Substitutions in a minibinder against ring-hydroxylating dioxygenase subunit beta

The target was ring-hydroxylating dioxygenase subunit beta from Pseudomonadota.

Target sequence: MSATPLKAEATTVIDPEIHLRIEDFLTCYAHVLDDGTIDEWPGFFAEDAIYQITTRENCEAGYPIGVLYCEGRGMITDRVKALKTANIFEGHTYCHILGRPSVRQERLGVVAVRSNFSVFRTMEDGKAELFATGKYLDRIDLRDEQPRFLERRVILDSRRIDVLLVLPL

Starting binder sequence: GEERDRRIRELIRKLFPIMRRARKAYREGDEEEKQRLLREKDRLMEENRDLVDFLEHGASGPKAYNFKQMYNAIMRLINFLEQ

Here is the predicted structure of the unmutated complex.
Amino acid sequence: MSATPLKAEATTVIDPEIHLRIEDFLTCYAHVLDDGTIDEWPGFFAEDAIYQITTRENCEAGYPIGVLYCEGRGMITDRVKALKTANIFEGHTYCHILGRPSVRQERLGVVAVRSNFSVFRTMEDGKAELFATGKYLDRIDLRDEQPRFLERRVILDSRRIDVLLVLPL
Amino acid sequence: GEERDRRIRELIRKLFPIMRRARKAYREGDEEEKQRLLREKDRLMEENRDLVDFLEHGASGPKAYNFKQMYNAIMRLINFLEQ
């Protein structure tokens, strides 16, 4: 008991103001996606950021790629175009439920953040279902007033996903 | 079953760094290195033709779907370089 590293994942004391900035950033991200204002999505990412959707099994096996892999803001922007085309075929409403983030300082002005999430999808007929559940492993640059992802890894608990036909997570 | 899964995992683990290095060579204008890496990719795929055929044409089911998605993601990034 006493030998357990109590702060293995959060080895630094994080200023509450920094924690609030992270929570606001993640909340705004979720709202942008849920509200369907997907054109603003690429702006959450740094120019050379990585956005990836993978599975728990793939992540644990050490695979460097998953179901969706975007390298750079340009590819993330191209993804917006593809998703708009796919979303025309089915009306959906999404609701992100975010867990409290766990934050570790990676270096000055950059934090590693882990959080749980669930996304519910409601169809036009009002039928709601659990669409996705898992965790985010994020690297967030806080050096500018506007935070940006350096990396967002979406790690899904489900092995089967229609991610190519729906909004980003 | 599990032997094929192991071979697919190894194929994906080898293809990914080839893709990353080839894309880096492309961005840097190093055509000779890009072509060397694309030839390495071709050799790897030919050595594993049965798996490539399975991933491109024969795979079904939840686990196979996951492998196909990883493979397709890598190949989309590589195929851009071959135009």
């Amino acid at each position: 008991m006493s030998a357990t590293p109590l702060k293995a994942e959060a080895t630094t004391v994080i200023d509450p103001e920094i924690h609030l900035r992270i929570e606001d950033f993640l909340t705004c991200y979720a709202h942008v996606l849920d509200d369907g204002t997907i054109d603003e999505w690429p702006g959450f990412f740094a120019e050379d950021a990585i956005y990836q959707i993978t599975t728990r099994e793939n992540c644990e096996a050490g695979y460097p790629i998953g179901v969706l892999y975007c390298e750079g803001r340009g590819m993330i922007t191209d993804r917006v175009k593809a998703l708009k085309t796919a979303n025309i075929f089915e009306g959906h409403t999404y609701c992100h439920i975010l867990g409290r983030p766990s934050v570790r300082q990676e270096r000055l002005g950059v934090v590693a953040v882990r959080s749980n999430f669930s996304v519910f999808r409601t169809m036009e007929d009002g039928k709601a279902e659990l669409f996705a559940t898992g965790k985010y492993l994020d690297r967030i640059d806080l050096r500018d007033e506007q935070p940006r992802f350096l990396e967002r890894r979406v790690i899904l608990d489900s092995r089967r996903i229609d991610v190519l036909l729906v909004l980003p997570l | 079953g599990e032997e094929r899964d192991r071979r697919i995992r190894e194929l994906i683990r080898k293809l990914f760094p080839i893709m990353r290095r080839a894309r880096k060579a492309y961005r840097e204008g190093d055509e000779e290195e890009k072509q060397r890496l694309l030839r390495e990719k071709d050799r790897l795929m030919e050595e594993n033709r049965d798996l490539v055929d399975f991933l491109e044409h024969g795979a079904s089911g939840p686990k196979a779907y996951n492998f196909k998605q990883m493979y397709n993601a890598i190949m989309r990034l590589i195929n851009f370089l071959e135009q």

All structures and outcomes below were predicted rather than measured, and real binding may differ.

The first mutant combined Ser60Glu, in a binder loop without steady target contact, with Leu77Trp in helix 3, where leucine lay against target Tyr69 and Met75. It ranked worse than the starting design. No reliable binding arrangement was predicted, so the contacts could not show which substitution was responsible.

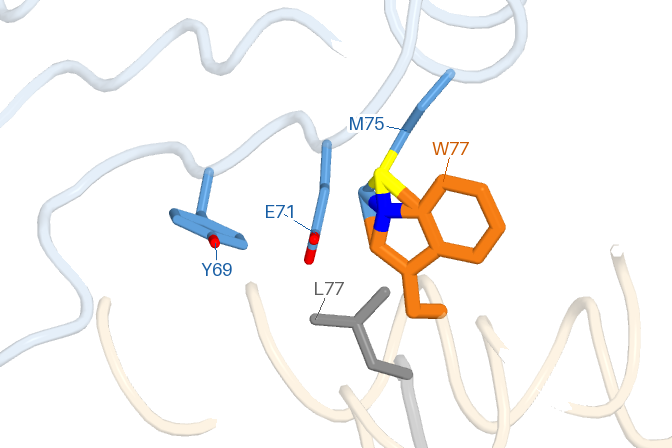
Leu77Trp near target Tyr69, Glu71 and Met75, with the old side chain in gray, the new one in orange and target residues in blue. Dashes in these pictures mark polar contacts in a single prediction; the description keeps to bonds found in a majority of the models.

Leu77Trp was then made alone, replacing the same contact with target Tyr69 and Met75. Predicted affinity fell, and the binder's placement was again uncertain. Tryptophan was therefore unfavorable in this background even without Ser60Glu, possibly because its large ring was hard to accommodate.

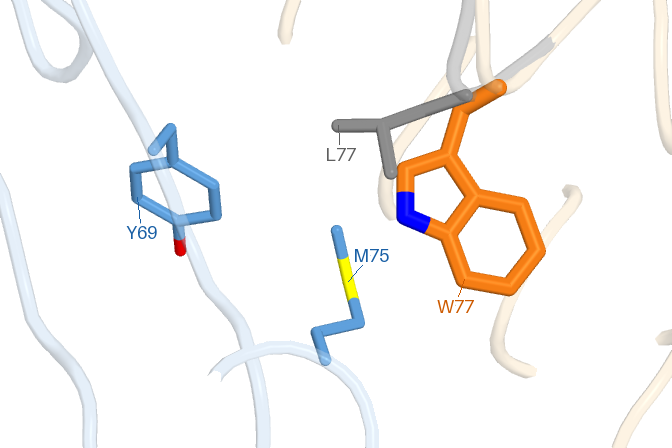
Leu77Trp laid onto the earlier design's pose, beside target Tyr69 and Met75.

Arg9Leu replaced a helix 1 arginine that rested on target Tyr63. The mutant ranked far better and became the best design so far. Leu9 kept that contact, and binder Ile12 and Arg13 now met target Pro64, although binder Arg23 and Arg27 lost their salt bridges to target Glu71. A compact nonpolar side chain probably suited the aromatic ring better than a flexible, charged one.

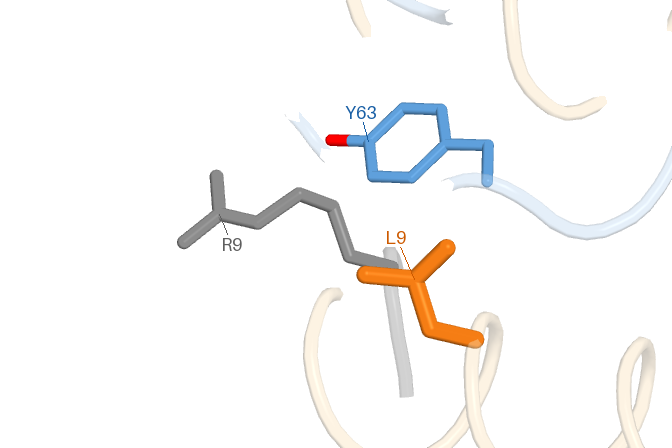
Arg9Leu beside target Tyr63.

With Leu9 carried forward, Leu77Trp again replaced the leucine touching target Tyr69 and Met75. Predicted affinity fell sharply. Trp77 hydrogen-bonded to the target's Tyr69 backbone and contacted its Cys70, Met75, Asp78 and Arg79, but the binder shifted. Binder Ile12 and Arg13 left target Pro64, and binder Arg76 approached target Arg79. The lost packing and the meeting of positive charges may have outweighed the new contacts.

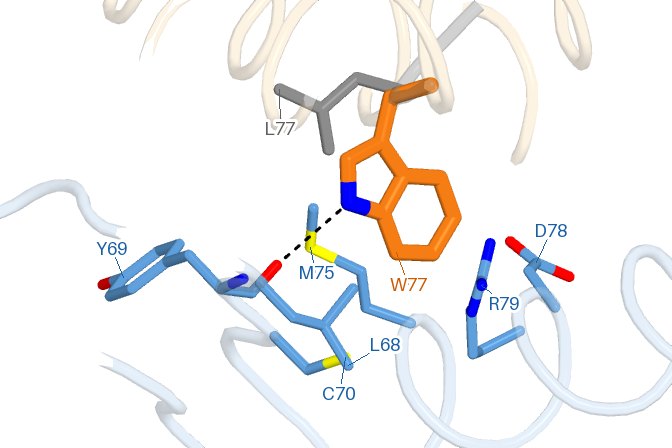
Leu77Trp with the old binder laid onto the new pose, among target Tyr69, Cys70, Met75, Asp78 and Arg79.

Arg76Phe and Leu77Ile altered neighboring helix 3 positions. The arginine had only grazed target Val67, Leu68 and Met75, while the leucine sat against target Tyr69 and Met75. The pair ranked far worse than the best design so far. The model could not place this mutant with confidence, leaving the loss unexplained and the two effects unseparated.

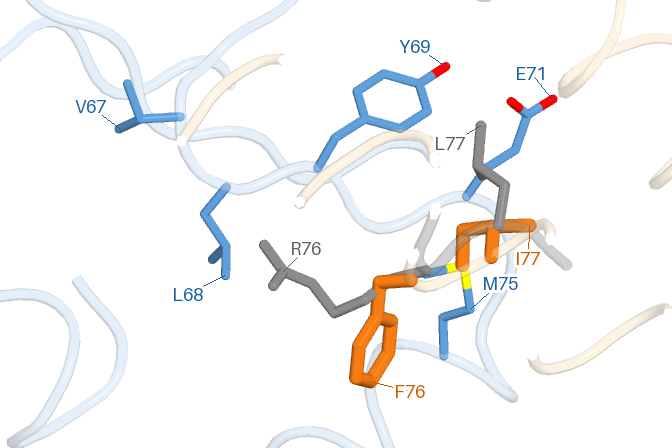
Arg76Phe and Leu77Ile laid onto the earlier design's pose, near target Val67, Leu68, Tyr69 and Met75.

Arg20Tyr changed a helix 1 residue that hydrogen-bonded to target Tyr69 and formed a salt bridge with target Glu71. It was predicted to be very harmful. No dependable complex emerged, but tyrosine cannot supply a positive charge to pair with glutamate, which plausibly contributed.

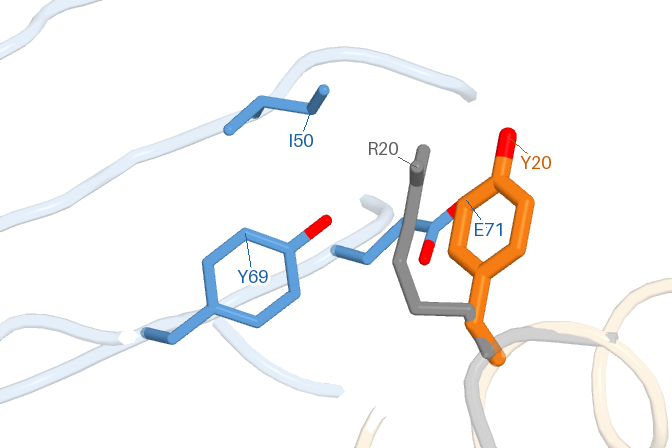
Arg20Tyr near target Ile50, Tyr69 and Glu71.

The next mutant paired Arg23Tyr with Leu77Trp. Arg23, in helix 1, had hydrogen-bonded to the target's Glu71 backbone, Leu77 had touched target Tyr69, and both had contacted target Met75. Predicted affinity rose, and both substitutions joined Leu9 in the best design so far.

In a shifted pose, Tyr23 hydrogen-bonded to target Asp78 and to the backbone of target Gly74 and Met75. Trp77 bonded to the target's Tyr69 backbone and lay against its Met75 and Asp78. Because Leu77Trp alone had ranked far worse in the same background, Tyr23 made the difference, perhaps by anchoring an orientation that suited the tryptophan. Tyr23 was not tested without Trp77.

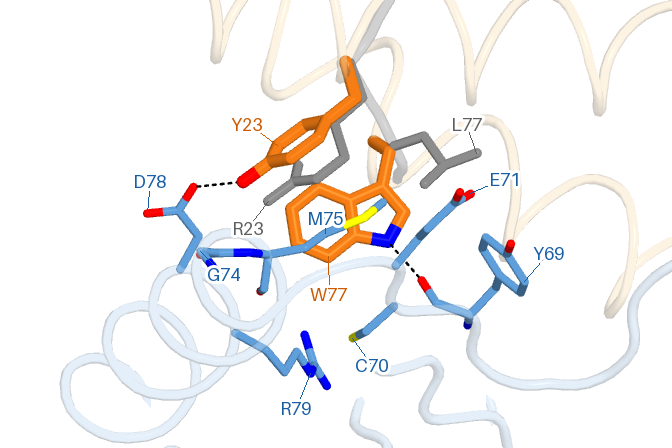
Arg23Tyr and Leu77Trp with the old binder laid onto the new pose, near target Tyr69, Gly74, Met75 and Asp78.

Arg20Val was combined with Phe67Tyr. Binder Arg20 lay along target Tyr69 and paired with target Glu71, whereas Phe67 in helix 3 had no consistent partner. This mutant ranked worse. Both new side chains made only glancing contact, and binder Phe16 lost target Pro64. Binder Lys24 took up a salt bridge with target Glu71, which apparently did not make up for the arginine's combined reach and charge.

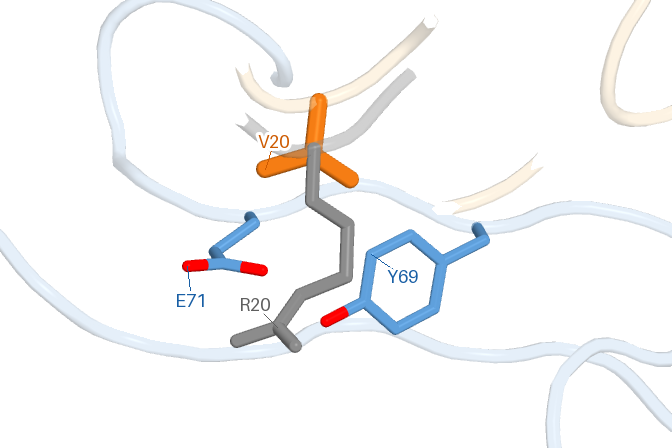
Arg20Val near target Tyr69 and Glu71.

In helix 3, Gln69Asp and Met70Val replaced a glutamine that skimmed target Gly66 and Val67 and a methionine that covered target Tyr63 and Ile65. Together they were expected to reduce affinity greatly. Asp69 hydrogen-bonded to target Asn58, but binder Asn66 lost its own bond to that residue, and Val70 reached only target Ile65. Shorter reach and the weaker helix-forming tendency of both new residues may have contributed.

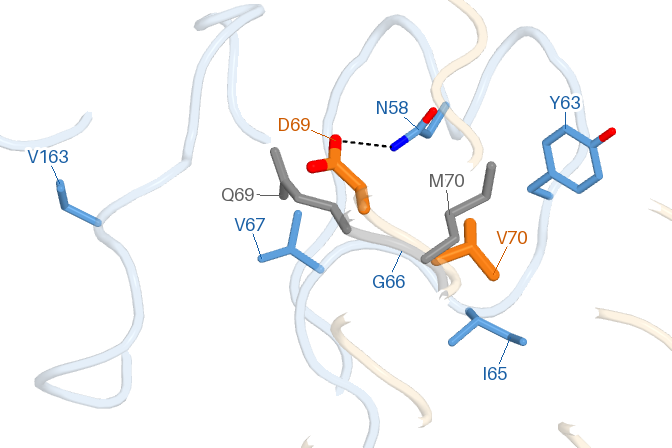
Gln69Asp and Met70Val near target Asn58, Tyr63, Ile65 and Val67.

Arg20Ile and Met70His exchanged the arginine at target Tyr69 and Glu71 and the methionine at target Tyr63 and Ile65. Predicted affinity fell. Ile20 still touched the tyrosine but could not form the salt bridge. His70 kept the methionine's partners and added hydrogen bonds to the target's Asn58 and Gly66 backbone. Either the missing charge pair or a polar ring on a nonpolar patch could explain the decline.

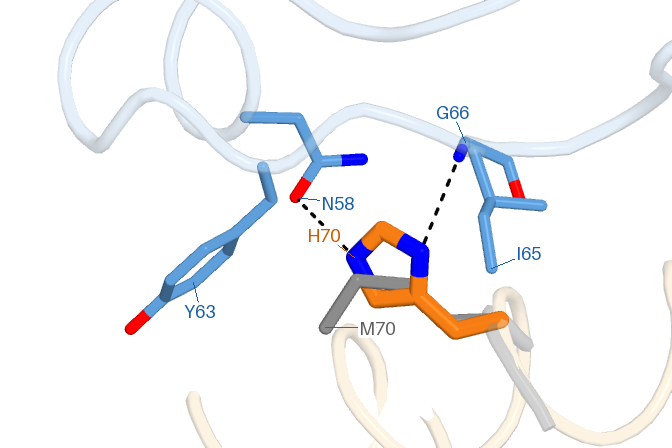
Met70His among target Asn58, Tyr63, Ile65 and Gly66.

Lys68Arg and Ala73Glu changed a helix 3 lysine with no stable target contact and an alanine facing target Ile65 and Val67. The pair was predicted to be harmless but gave no advantage, and was not kept. Arg68 remained unengaged. Glu73 gained a salt bridge to target Arg79 and a hydrogen bond to the target's Tyr69 backbone, perhaps offset by the cost of partly burying its charge.

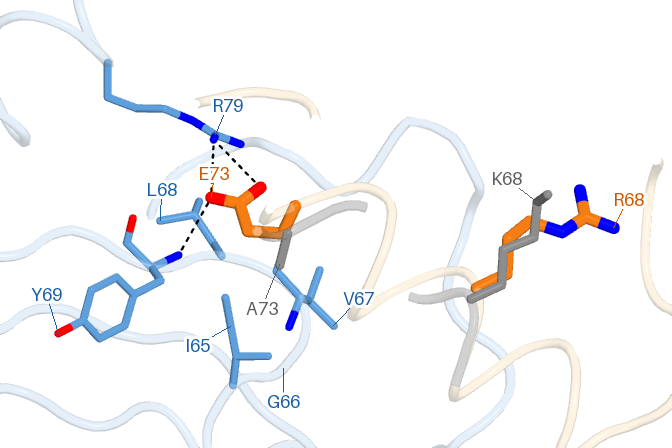
Lys68Arg and Ala73Glu with target Ile65, Val67, Tyr69 and Arg79.

Met70Phe, on its own, replaced the methionine lying across target Tyr63 and Ile65. It ranked far worse. The phenylalanine kept both partners and also reached target Asn58 and Gly66, while binder Phe16 lost target Pro64. The contacts did not readily explain so large a drop, though a rigid ring may fit this loop less well than flexible methionine.

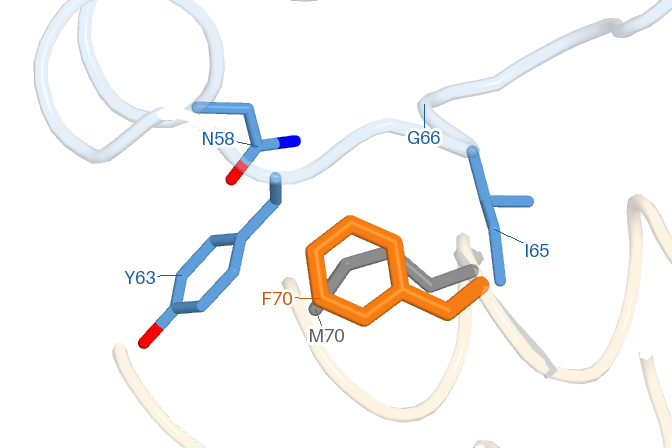
Met70Phe among target Asn58, Tyr63, Ile65 and Gly66.

Phe16Val and Ile74Val shortened two nonpolar side chains. Phe16 in helix 1 had spanned target Pro64, Ile65 and Tyr69, and Ile74 in helix 3 had met target Ile65. Predicted affinity was essentially unchanged, and the best design so far was retained. Val16 no longer reached the tyrosine, but the other contacts persisted, suggesting that smaller nonpolar residues sufficed here.

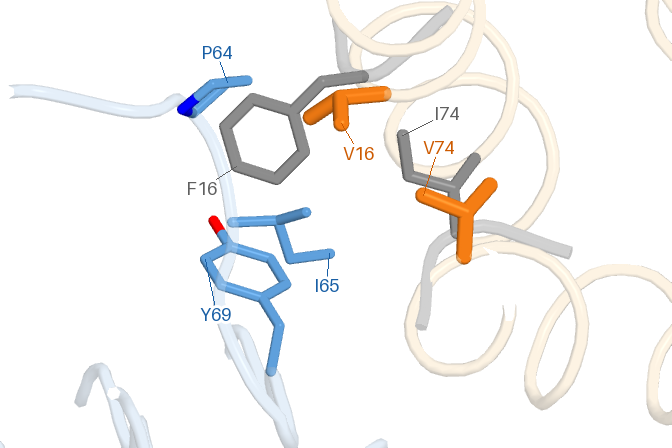
Phe16Val and Ile74Val beside target Pro64, Ile65 and Tyr69.

Tyr65Leu and Arg76Phe were made together in helix 3. The tyrosine had brushed target Ile161, and the arginine had hydrogen-bonded to the target's Val67 backbone while lying near its Arg79. The pair was predicted to be helpful and was carried into the best design so far. Leu65 contacted target Arg160, and Phe76 settled against target Arg79 and Ala82. Trading charge repulsion for packing was a likely benefit, although neither substitution was isolated. Phe76 had ranked far worse alongside Ile77, before Tyr23 and Trp77 were adopted, so its value may depend on its neighbors.

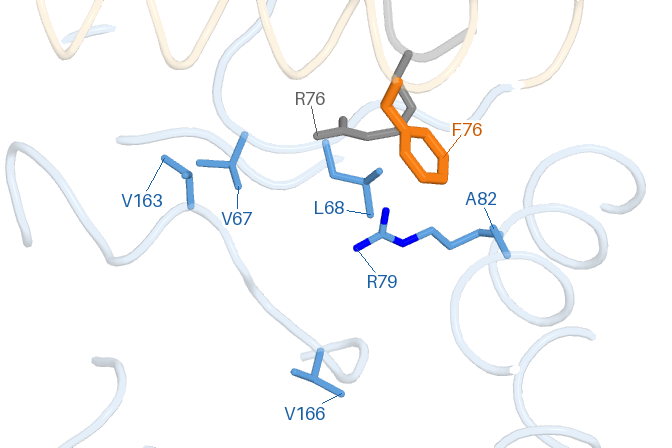
Arg76Phe near target Val67, Leu68, Arg79 and Ala82.

Phe16Tyr and Gln69His altered the binder's ring on target Pro64, Ile65 and Tyr69 and its glutamine on target Val67. The mutant ranked worse. Tyr16 kept its contacts and added a hydrogen bond to target Tyr69, while His69 lay against target Ile161 and Val163 instead of the glutamine's partner. These contacts offered no clear reason for the decline.

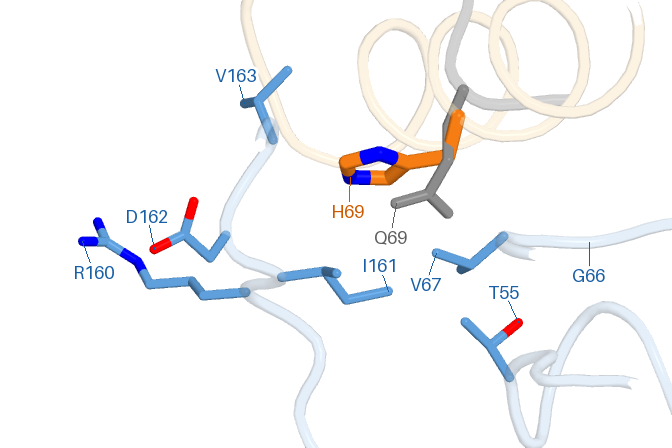
Gln69His near target Val67, Ile161 and Val163.

Asn66Gln was paired with Trp77Phe. Binder Asn66 had hydrogen-bonded to target Asn58, and Trp77 had bonded to the target's Tyr69 backbone while covering its Met75, Asp78 and Arg79. The substitutions were expected to reduce affinity. Gln66 preserved its hydrogen bond, but Phe77 touched only target Cys70 and Met75, and helix 1 lost contacts with target Pro64. Phenylalanine's smaller ring, which lacks a hydrogen-bond donor, was a plausible cause, though it was not tested separately.

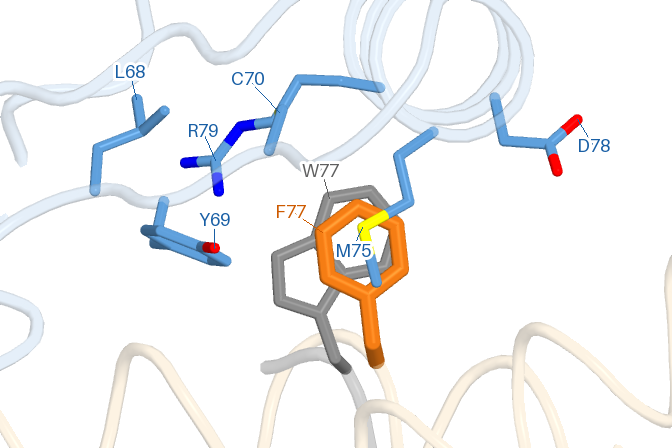
Trp77Phe among target Tyr69, Cys70, Met75, Asp78 and Arg79.

In helix 1, Tyr23Leu and Arg27His replaced the tyrosine bonded to target Gly74, Met75 and Asp78 and an arginine touching target Gly74. The mutant ranked about the same and was not adopted. Leu23 stayed against target Met75, while His27 contacted target Gly74 and Met75 and hydrogen-bonded to target Asp78. The histidine may thus have taken over part of the tyrosine's role.

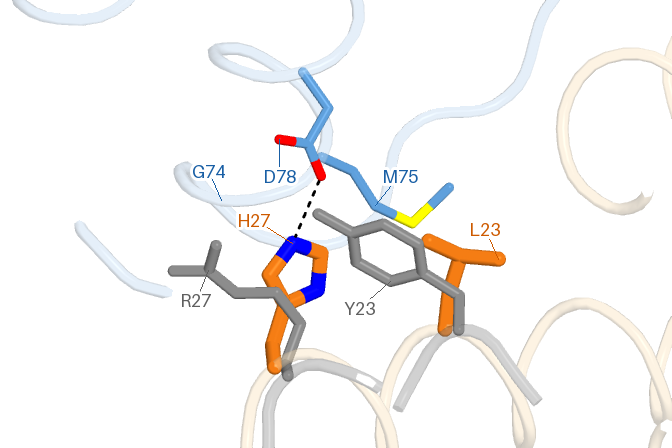
Tyr23Leu and Arg27His beside target Gly74, Met75 and Asp78.

The best design overall carried Arg9Leu, Arg23Tyr, Tyr65Leu, Arg76Phe and Leu77Trp. It ranked far better than the starting design, and its interface was predicted with confidence.

Final binder sequence: GEERDRRILELIRKLFPIMRRAYKAYREGDEEEKQRLLREKDRLMEENRDLVDFLEHGASGPKALNFKQMYNAIMFWINFLEQ

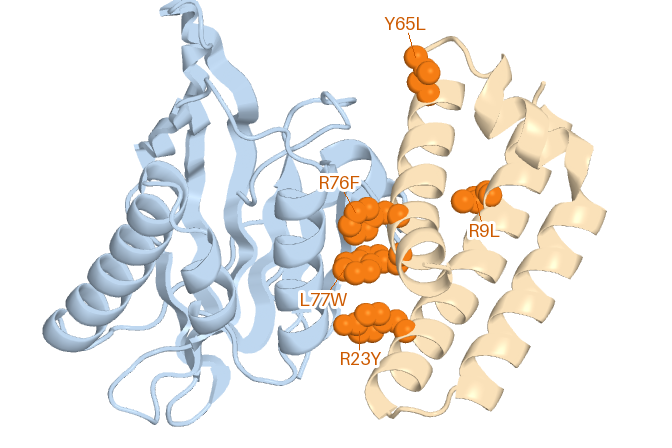
The final complex, with the target in pale blue, the binder in pale orange and side chains that differ from the start as orange spheres.

Overall, the predictions favored nonpolar coverage of the target loop from Tyr63 to Ile65, with leucine at binder position 9 and methionine at 70, while positions 16 and 74 tolerated valine. They favored binder Arg20 at target Tyr69 and Glu71, and retained a hydrogen bond from binder Asn66 to target Asn58. At the target helix bearing Met75 and Asp78, they favored binder Trp77 when helix 1 supplied a hydrogen bond to that aspartate, from either Tyr23 or His27 with Leu23. Binder Leu65 and Phe76 were favored as a pair, placing nonpolar side chains against target Arg160 and Arg79. The predictions argued against mutants that replaced binder Arg20 or Met70 or introduced Trp77 without support, and probably against a positive charge beside target Arg79. Added contacts alone did not reliably raise predicted affinity.